The starting design, a nanobody against the addiction module toxin RelE from Rhodospirillales, sat with CDR2 along the target's strands and CDR1 and CDR3 against its C-terminal helix. All structures and outcomes here were computed by a model, and none was measured.

Target sequence: MQVVATRRYDRQARKLLTAEERARAELEIAAAPEAWPVIPGTGGARKARAGRGGRGKSGGARIIYFAMTARGLLILLYAYAKGKKENLSDAEKKELREIVKAIQAQG

Starting nanobody: QVQLAESGGGLVQPGGSLRLSCSASGGFDSIFVMGWYRQAPGKQRELVASILTFSKPVTNYADSVKGRFTISRDNVEKRVYLEMNNLKPEDTAVYYCNAFRPSKEYWGQGTQVTVSS

Backbone model:
């Protein structure tokens, strides 16, 4: 599974996760890319949870990603803290849907 | 608005090479997918090559061009290139630069490539 990330994800994850926590979360997603639920309205993007030691569940992180398992490709799109953000905005969901659509169109 | 301009097309003998270039004005840094499509007379437009600009570039090629064509992106010059080697008559087509940013797709006007003896 080839793992790639958007510049937005890189920026967001740097704020939220240590390098070790990020690497662990990304490996966990790559090992079971279809284990997390699909976000409705996004064309197949999923939301995973990434824990941080010593924080309650409200202090954890959410990782938004798209997996193309037939191509062995995992694309990390967004990261945010659960307590700081409950859901993606309508604008963010629309952007995500267009990104997913463009990626799928490329094969 | 992003405007795309292609260059580098022309007439070449079979087995020859060409390098297509696509410049993008306005918003190049926000483009995350760029590619080349081609359309031969009487056929539908088909994808030739694409490049997704994530933490590592992700390229994709039509089977008919794999091993002969190479797509690349130059973020300093704000250009995408298509290196075409070992050209064949069936590569004859109008080649279009394509770019995608969230919620918007852009096309160039096309450049003619003719492979003929």

Numbering is sequential along each chain rather than by an antibody scheme. The binder's Ser55 paired its backbone with that of target Ala5, with Leu52, Phe54 and Val58 of the same loop covering largely hydrophobic surface nearby. Binder Phe32, Val33, Phe100 and Pro102 lined the helix, while binder Ser50 and Asn60 hydrogen bonded to target Gln106. Every replacement was made in the nanobody.

The first candidate changed phenylalanine 54 to tyrosine and valine 58 to glutamate, and computed binding went down. Phe54 had touched target Val4, Ala5, Thr6, Ile75 and Ile103, and Val58 had touched target Val4 and Leu73. No reliable pose emerged, but burying either a hydroxyl or a charge there could be costly.

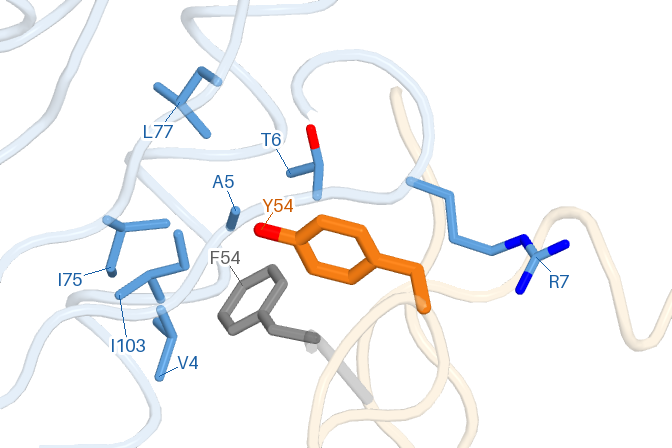
Phenylalanine 54 to tyrosine is laid onto the earlier pose, with the old side chain gray, the new one orange, and target residues including Val4, Ile75 and Ile103 blue. The close-ups each come from a single predicted structure, whose polar contacts are dashed; the text goes by what most predictions agree on, which may be fewer bonds.

Changing proline 102 to glycine left predicted binding about the same. The ring's contacts with target Glu95 and Ile99 disappeared, perhaps offset by binder Val33 reaching target Ala102 and binder Ser103 reaching target Glu98. The starting design was retained.

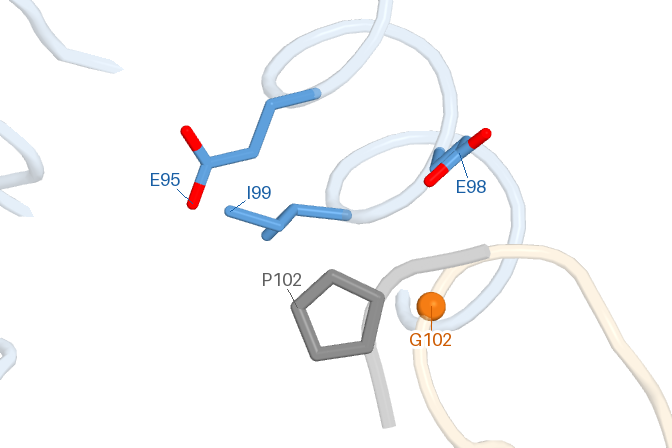
Proline 102 to glycine is shown beside target Glu95, Glu98 and Ile99.

Leucine 52 to phenylalanine with serine 55 to tyrosine underperformed in silico. Leu52 had rested against target Ile103 and Gln106, and Ser55 against the strand edge. Two aromatic rings may have crowded these sites, though the complex was too uncertain to tell.

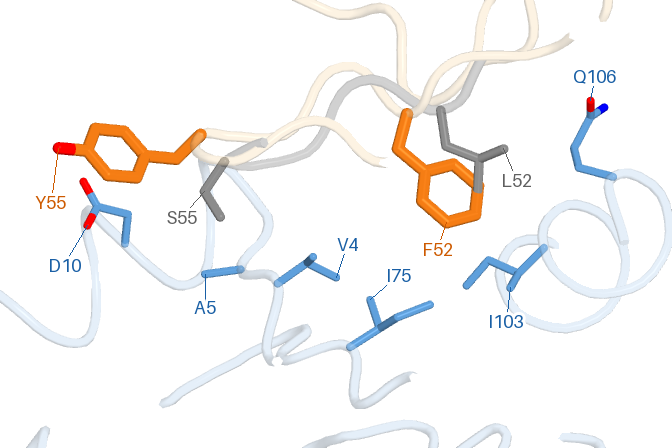
Leucine 52 to phenylalanine and serine 55 to tyrosine appear with target Ala5, Ile103 and Gln106.

With phenylalanine 100 to methionine and serine 103 to threonine, predicted binding was reduced. Phe100 had covered target Glu98 and Ala102, whereas Ser103 only grazed Glu98. Losing the flat ring is a plausible cause, but there was no dependable pose, and neither replacement was tried alone.

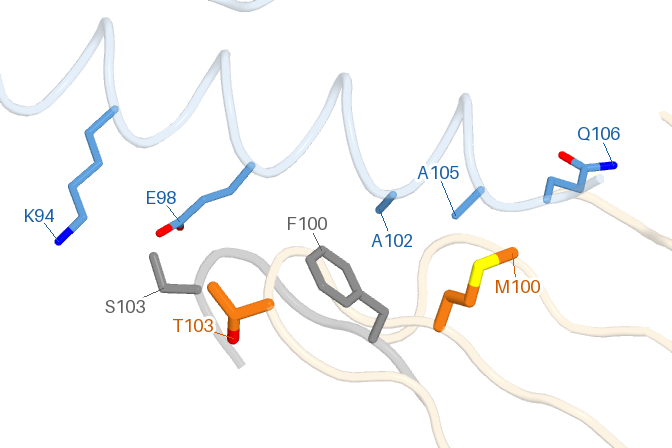
Phenylalanine 100 to methionine and serine 103 to threonine appear with target Glu98 and Ala102.

Serine 55 to arginine together with proline 102 to valine lowered computed binding. This altered both the strand-pairing residue at target Ala5 and the ring against target Glu95 and Ile99. The nanobody could not be placed confidently, and either change might have been responsible.

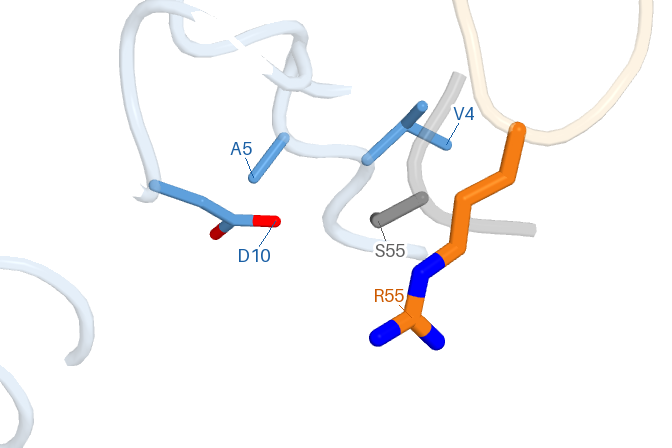
Serine 55 to arginine is drawn with target Val4, Ala5 and Asp10.

A candidate carrying valine 33 to glutamine and lysine 56 to valine underperformed in silico. Val33 had leaned on target Gln106, while Lys56 scarcely reached target Val4. Without a trustworthy new pose, the contacts offered no clear explanation.

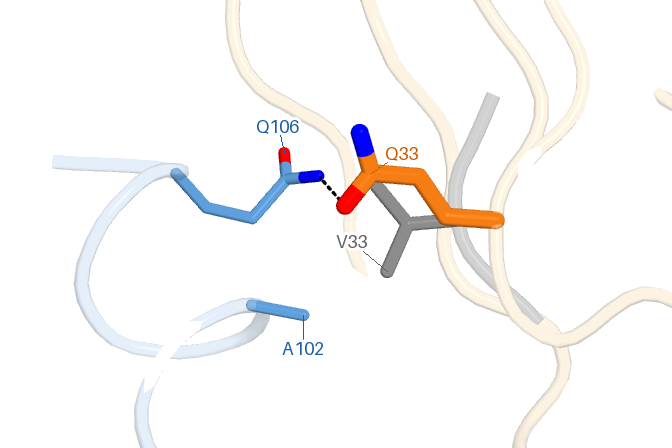
Valine 33 to glutamine is shown near target Ala102 and Gln106.

Valine 33 to isoleucine improved predicted binding. The side chain kept target Gln106 and added Ala102, suggesting that the extra carbon filled a small gap against the helix. Binder Asn60 also traded its hydrogen bond to the backbone of target Gln106 for one to target Arg71. This became the best design so far.

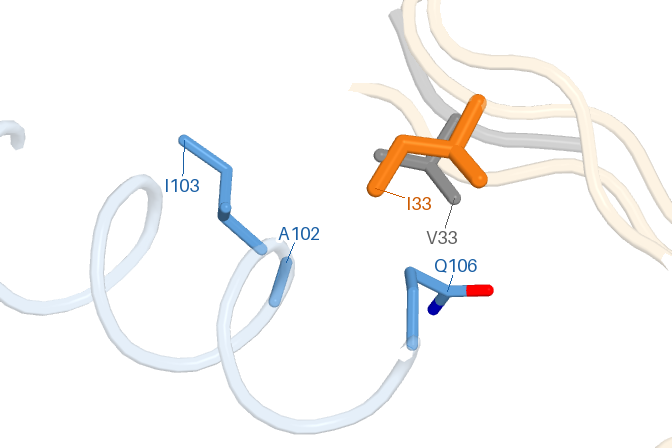
Valine 33 to isoleucine is shown with target Ala102, Ile103 and Gln106.

On that background, leucine 52 to methionine and threonine 53 to asparagine raised computed binding, and both were kept. Met52 touched target Ile103 and Gln106 as leucine had, and Asn53 brushed target Arg7 where threonine had made no steady contact. Flexible methionine may have fitted better, but the two contributions could not be separated.

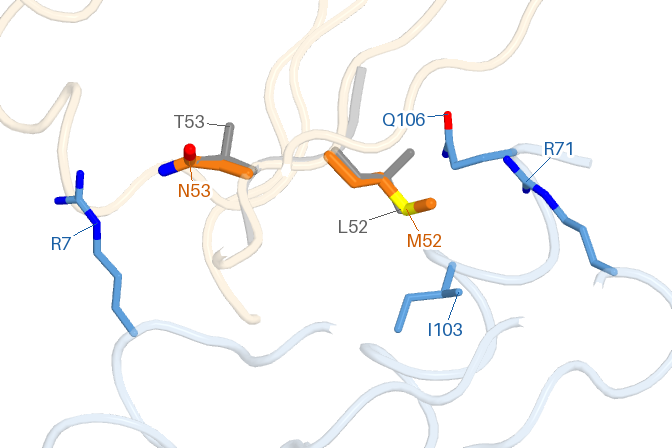
Leucine 52 to methionine and threonine 53 to asparagine appear with target Arg7, Ile103 and Gln106.

Phenylalanine 54 to leucine outperformed the best design so far in silico and was carried forward. Leucine held target Val4, Ala5, Thr6 and Ile75 while giving up Ile103. A smaller hydrophobic group may have settled more comfortably against the strand.

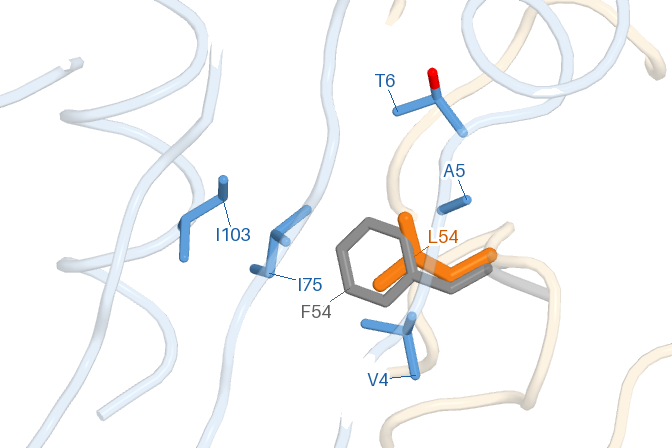
Phenylalanine 54 to leucine is drawn among target Val4, Thr6, Ile75 and Ile103.

On changing phenylalanine 100 to lysine, computed binding fell sharply. The ring had been lying across target Glu98, Ile99 and Ala102, and no convincing pose remained without it. This stretch of helix seemed to favor a broad nonpolar face over a positive charge, despite the nearby glutamate.

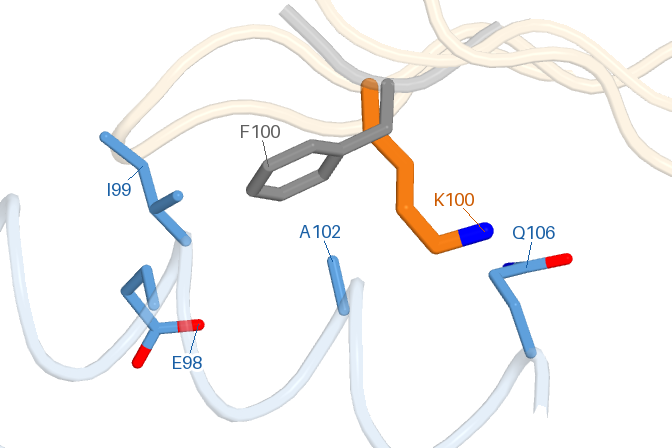
Phenylalanine 100 to lysine is shown beside target Glu98, Ile99 and Ala102.

Leucine 54 to valine made little difference to predicted binding. Valine kept target Val4, Ala5 and Thr6 but lost Ile75, while binder Leu47 gained contact with target Gln106. The strand apparently tolerated a shorter side chain, but leucine stayed.

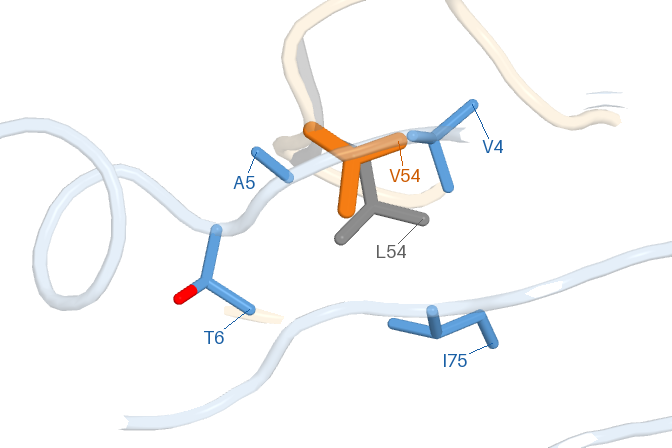
Leucine 54 to valine appears with target Val4, Ala5, Thr6 and Ile75.

Phenylalanine 32 to tyrosine reduced predicted binding. The ring kept target Ile99 but exchanged Ile103 for Thr6, possibly shifting to accommodate its hydroxyl. A new hydrogen bond from the backbone of binder Ser103 to target Glu98 evidently did not compensate.

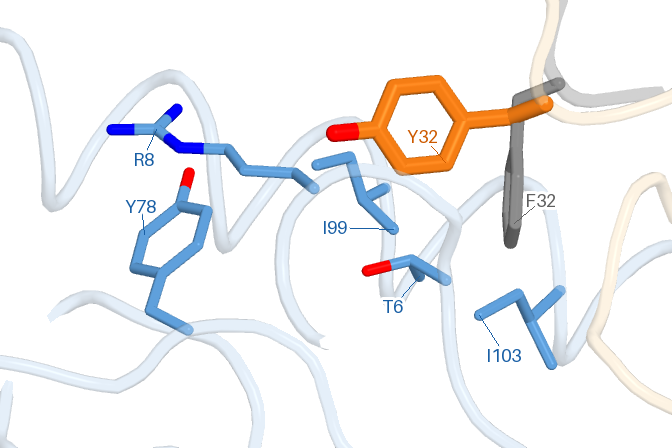
Phenylalanine 32 to tyrosine is drawn with target Thr6, Ile99 and Ile103.

Serine 50 to aspartate combined with serine 55 to leucine sent computed binding far down. Both serines had made hydrogen bonds, Ser50 to target Gln106 and Ser55 to target Ala5. The pose became unreliable, perhaps because aspartate buried a charge or because leucine's side chain could not bond to the strand.

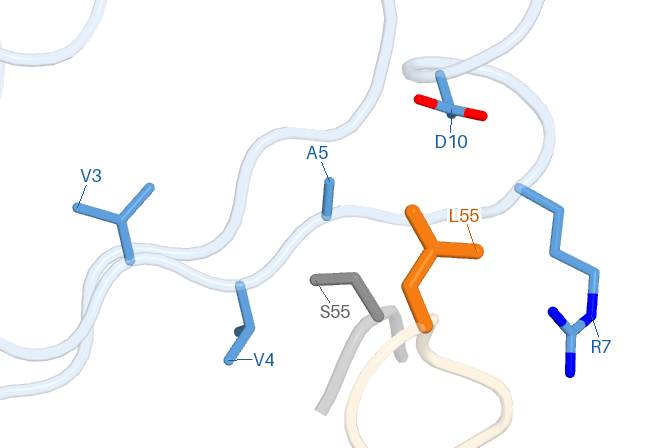
Serine 55 to leucine is shown near target Val4, Ala5 and Arg7.

Predicted binding was essentially unchanged by serine 55 to asparagine. Asparagine preserved the hydrogen bonding to target Ala5, consistent with a compact polar residue suiting this spot. Binder Leu54 lost target Ile75, and binder Ser103 lost a hydrogen bond to target Glu98. Serine was retained.

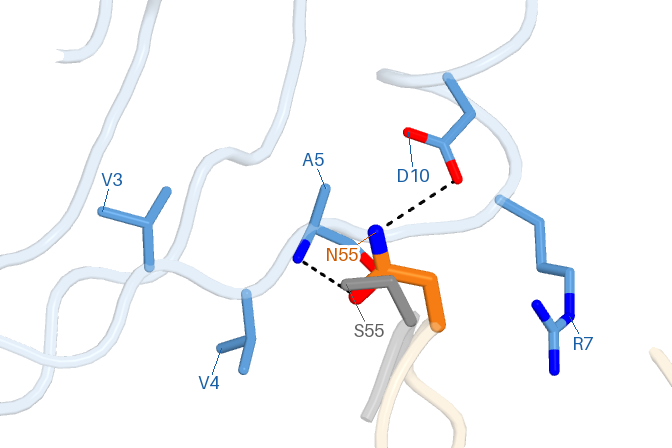
Serine 55 to asparagine is shown near target Val4, Ala5 and Arg7.

With phenylalanine 32 to leucine and glutamate 105 to asparagine, computed binding went up, and both were adopted. Leu32 only grazed target Thr6 and Ile99, where phenylalanine had pressed on Ile99 and Ile103, and binder position 105 made no steady contact before or after. Binder Leu47 gained target Gln106, but the contacts did not readily explain the improvement.

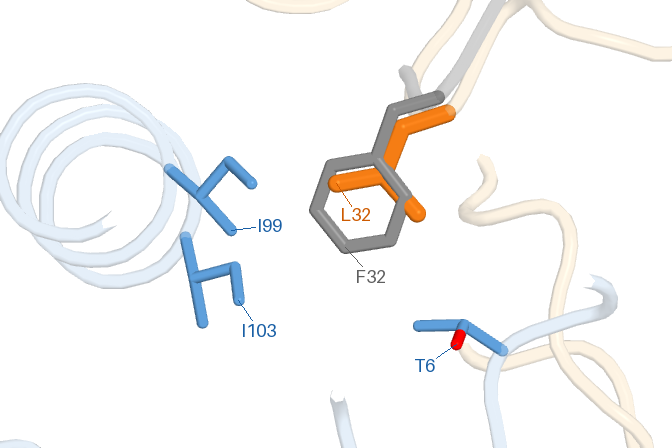
Phenylalanine 32 to leucine appears beside target Thr6, Ile99 and Ile103.

Valine 58 to threonine with serine 103 to aspartate underperformed badly in silico. Valine's packing against target Leu73 gave way to glancing contacts, and binder Met52 lost target Gln106. Ser103 had rested on target Glu98, whereas aspartate sat close to target Glu95. Both looser packing and charge repulsion may have contributed.

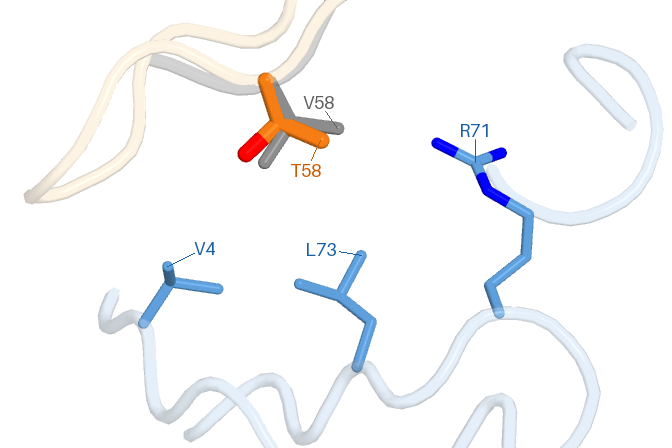
Valine 58 to threonine is drawn with target Val4, Arg71 and Leu73.

Leucine 54 to isoleucine and serine 103 to methionine greatly reduced predicted binding. Ile54 kept target Val4, Ala5 and Thr6, and Met103 added target Lys94 and Glu95 to Glu98, while binder Leu47 lost target Gln106. The longer side chain may have tilted the nanobody, but the contacts hardly accounted for so large a drop.

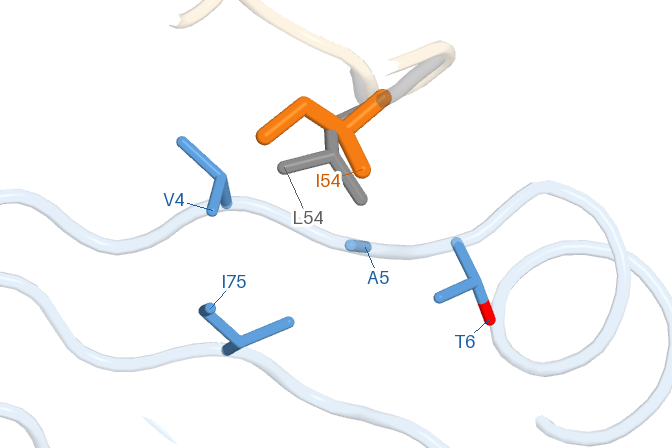
Leucine 54 to isoleucine is shown with target Val4, Ala5, Thr6 and Ile75.

The best design overall carried phenylalanine 32 to leucine, valine 33 to isoleucine, leucine 52 to methionine, threonine 53 to asparagine, phenylalanine 54 to leucine and glutamate 105 to asparagine. It far outperformed the start in silico, and its interface was predicted with confidence.

Final nanobody: QVQLAESGGGLVQPGGSLRLSCSASGGFDSILIMGWYRQAPGKQRELVASIMNLSKPVTNYADSVKGRFTISRDNVEKRVYLEMNNLKPEDTAVYYCNAFRPSKNYWGQGTQVTVSS

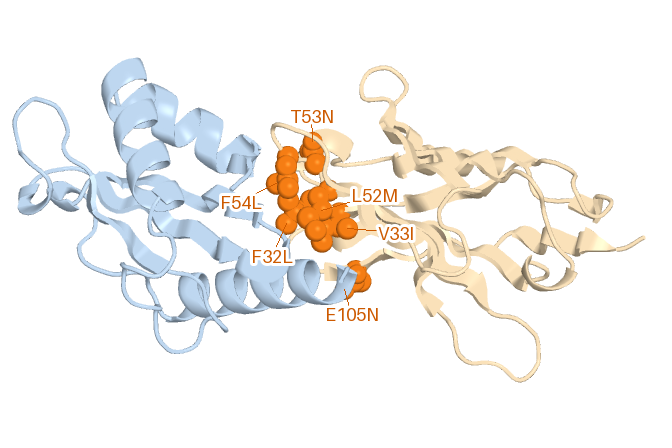
The whole final complex shows the target in pale blue and the binder in pale orange, with side chains that differ from the start as orange spheres.

Along the target's strands, the predictions favored a compact polar residue at binder position 55, serine or asparagine, hydrogen bonded to target Ala5. Beside it they favored leucine or valine at binder position 54, over target Val4 to Thr6, and valine at binder position 58, against target Leu73.

Along the helix, they favored the binder's nonpolar Ile33 and Met52 around target Ile103 and Gln106, and its aromatic Phe100 across target Glu98 to Ala102. Binder Ser50 and Asn60 supplied hydrogen bonds to target Gln106 and Arg71, respectively, and the binder's small, neutral Ser103 sat by the acidic patch.

The clearest things to avoid in the binder were lysine at 100 and tyrosine at 32, each tried alone. On the weaker evidence of paired replacements, the predictions also disfavored bulky residues at 55, polar ones at 58, aspartate at 50, and acidic or long side chains at 103.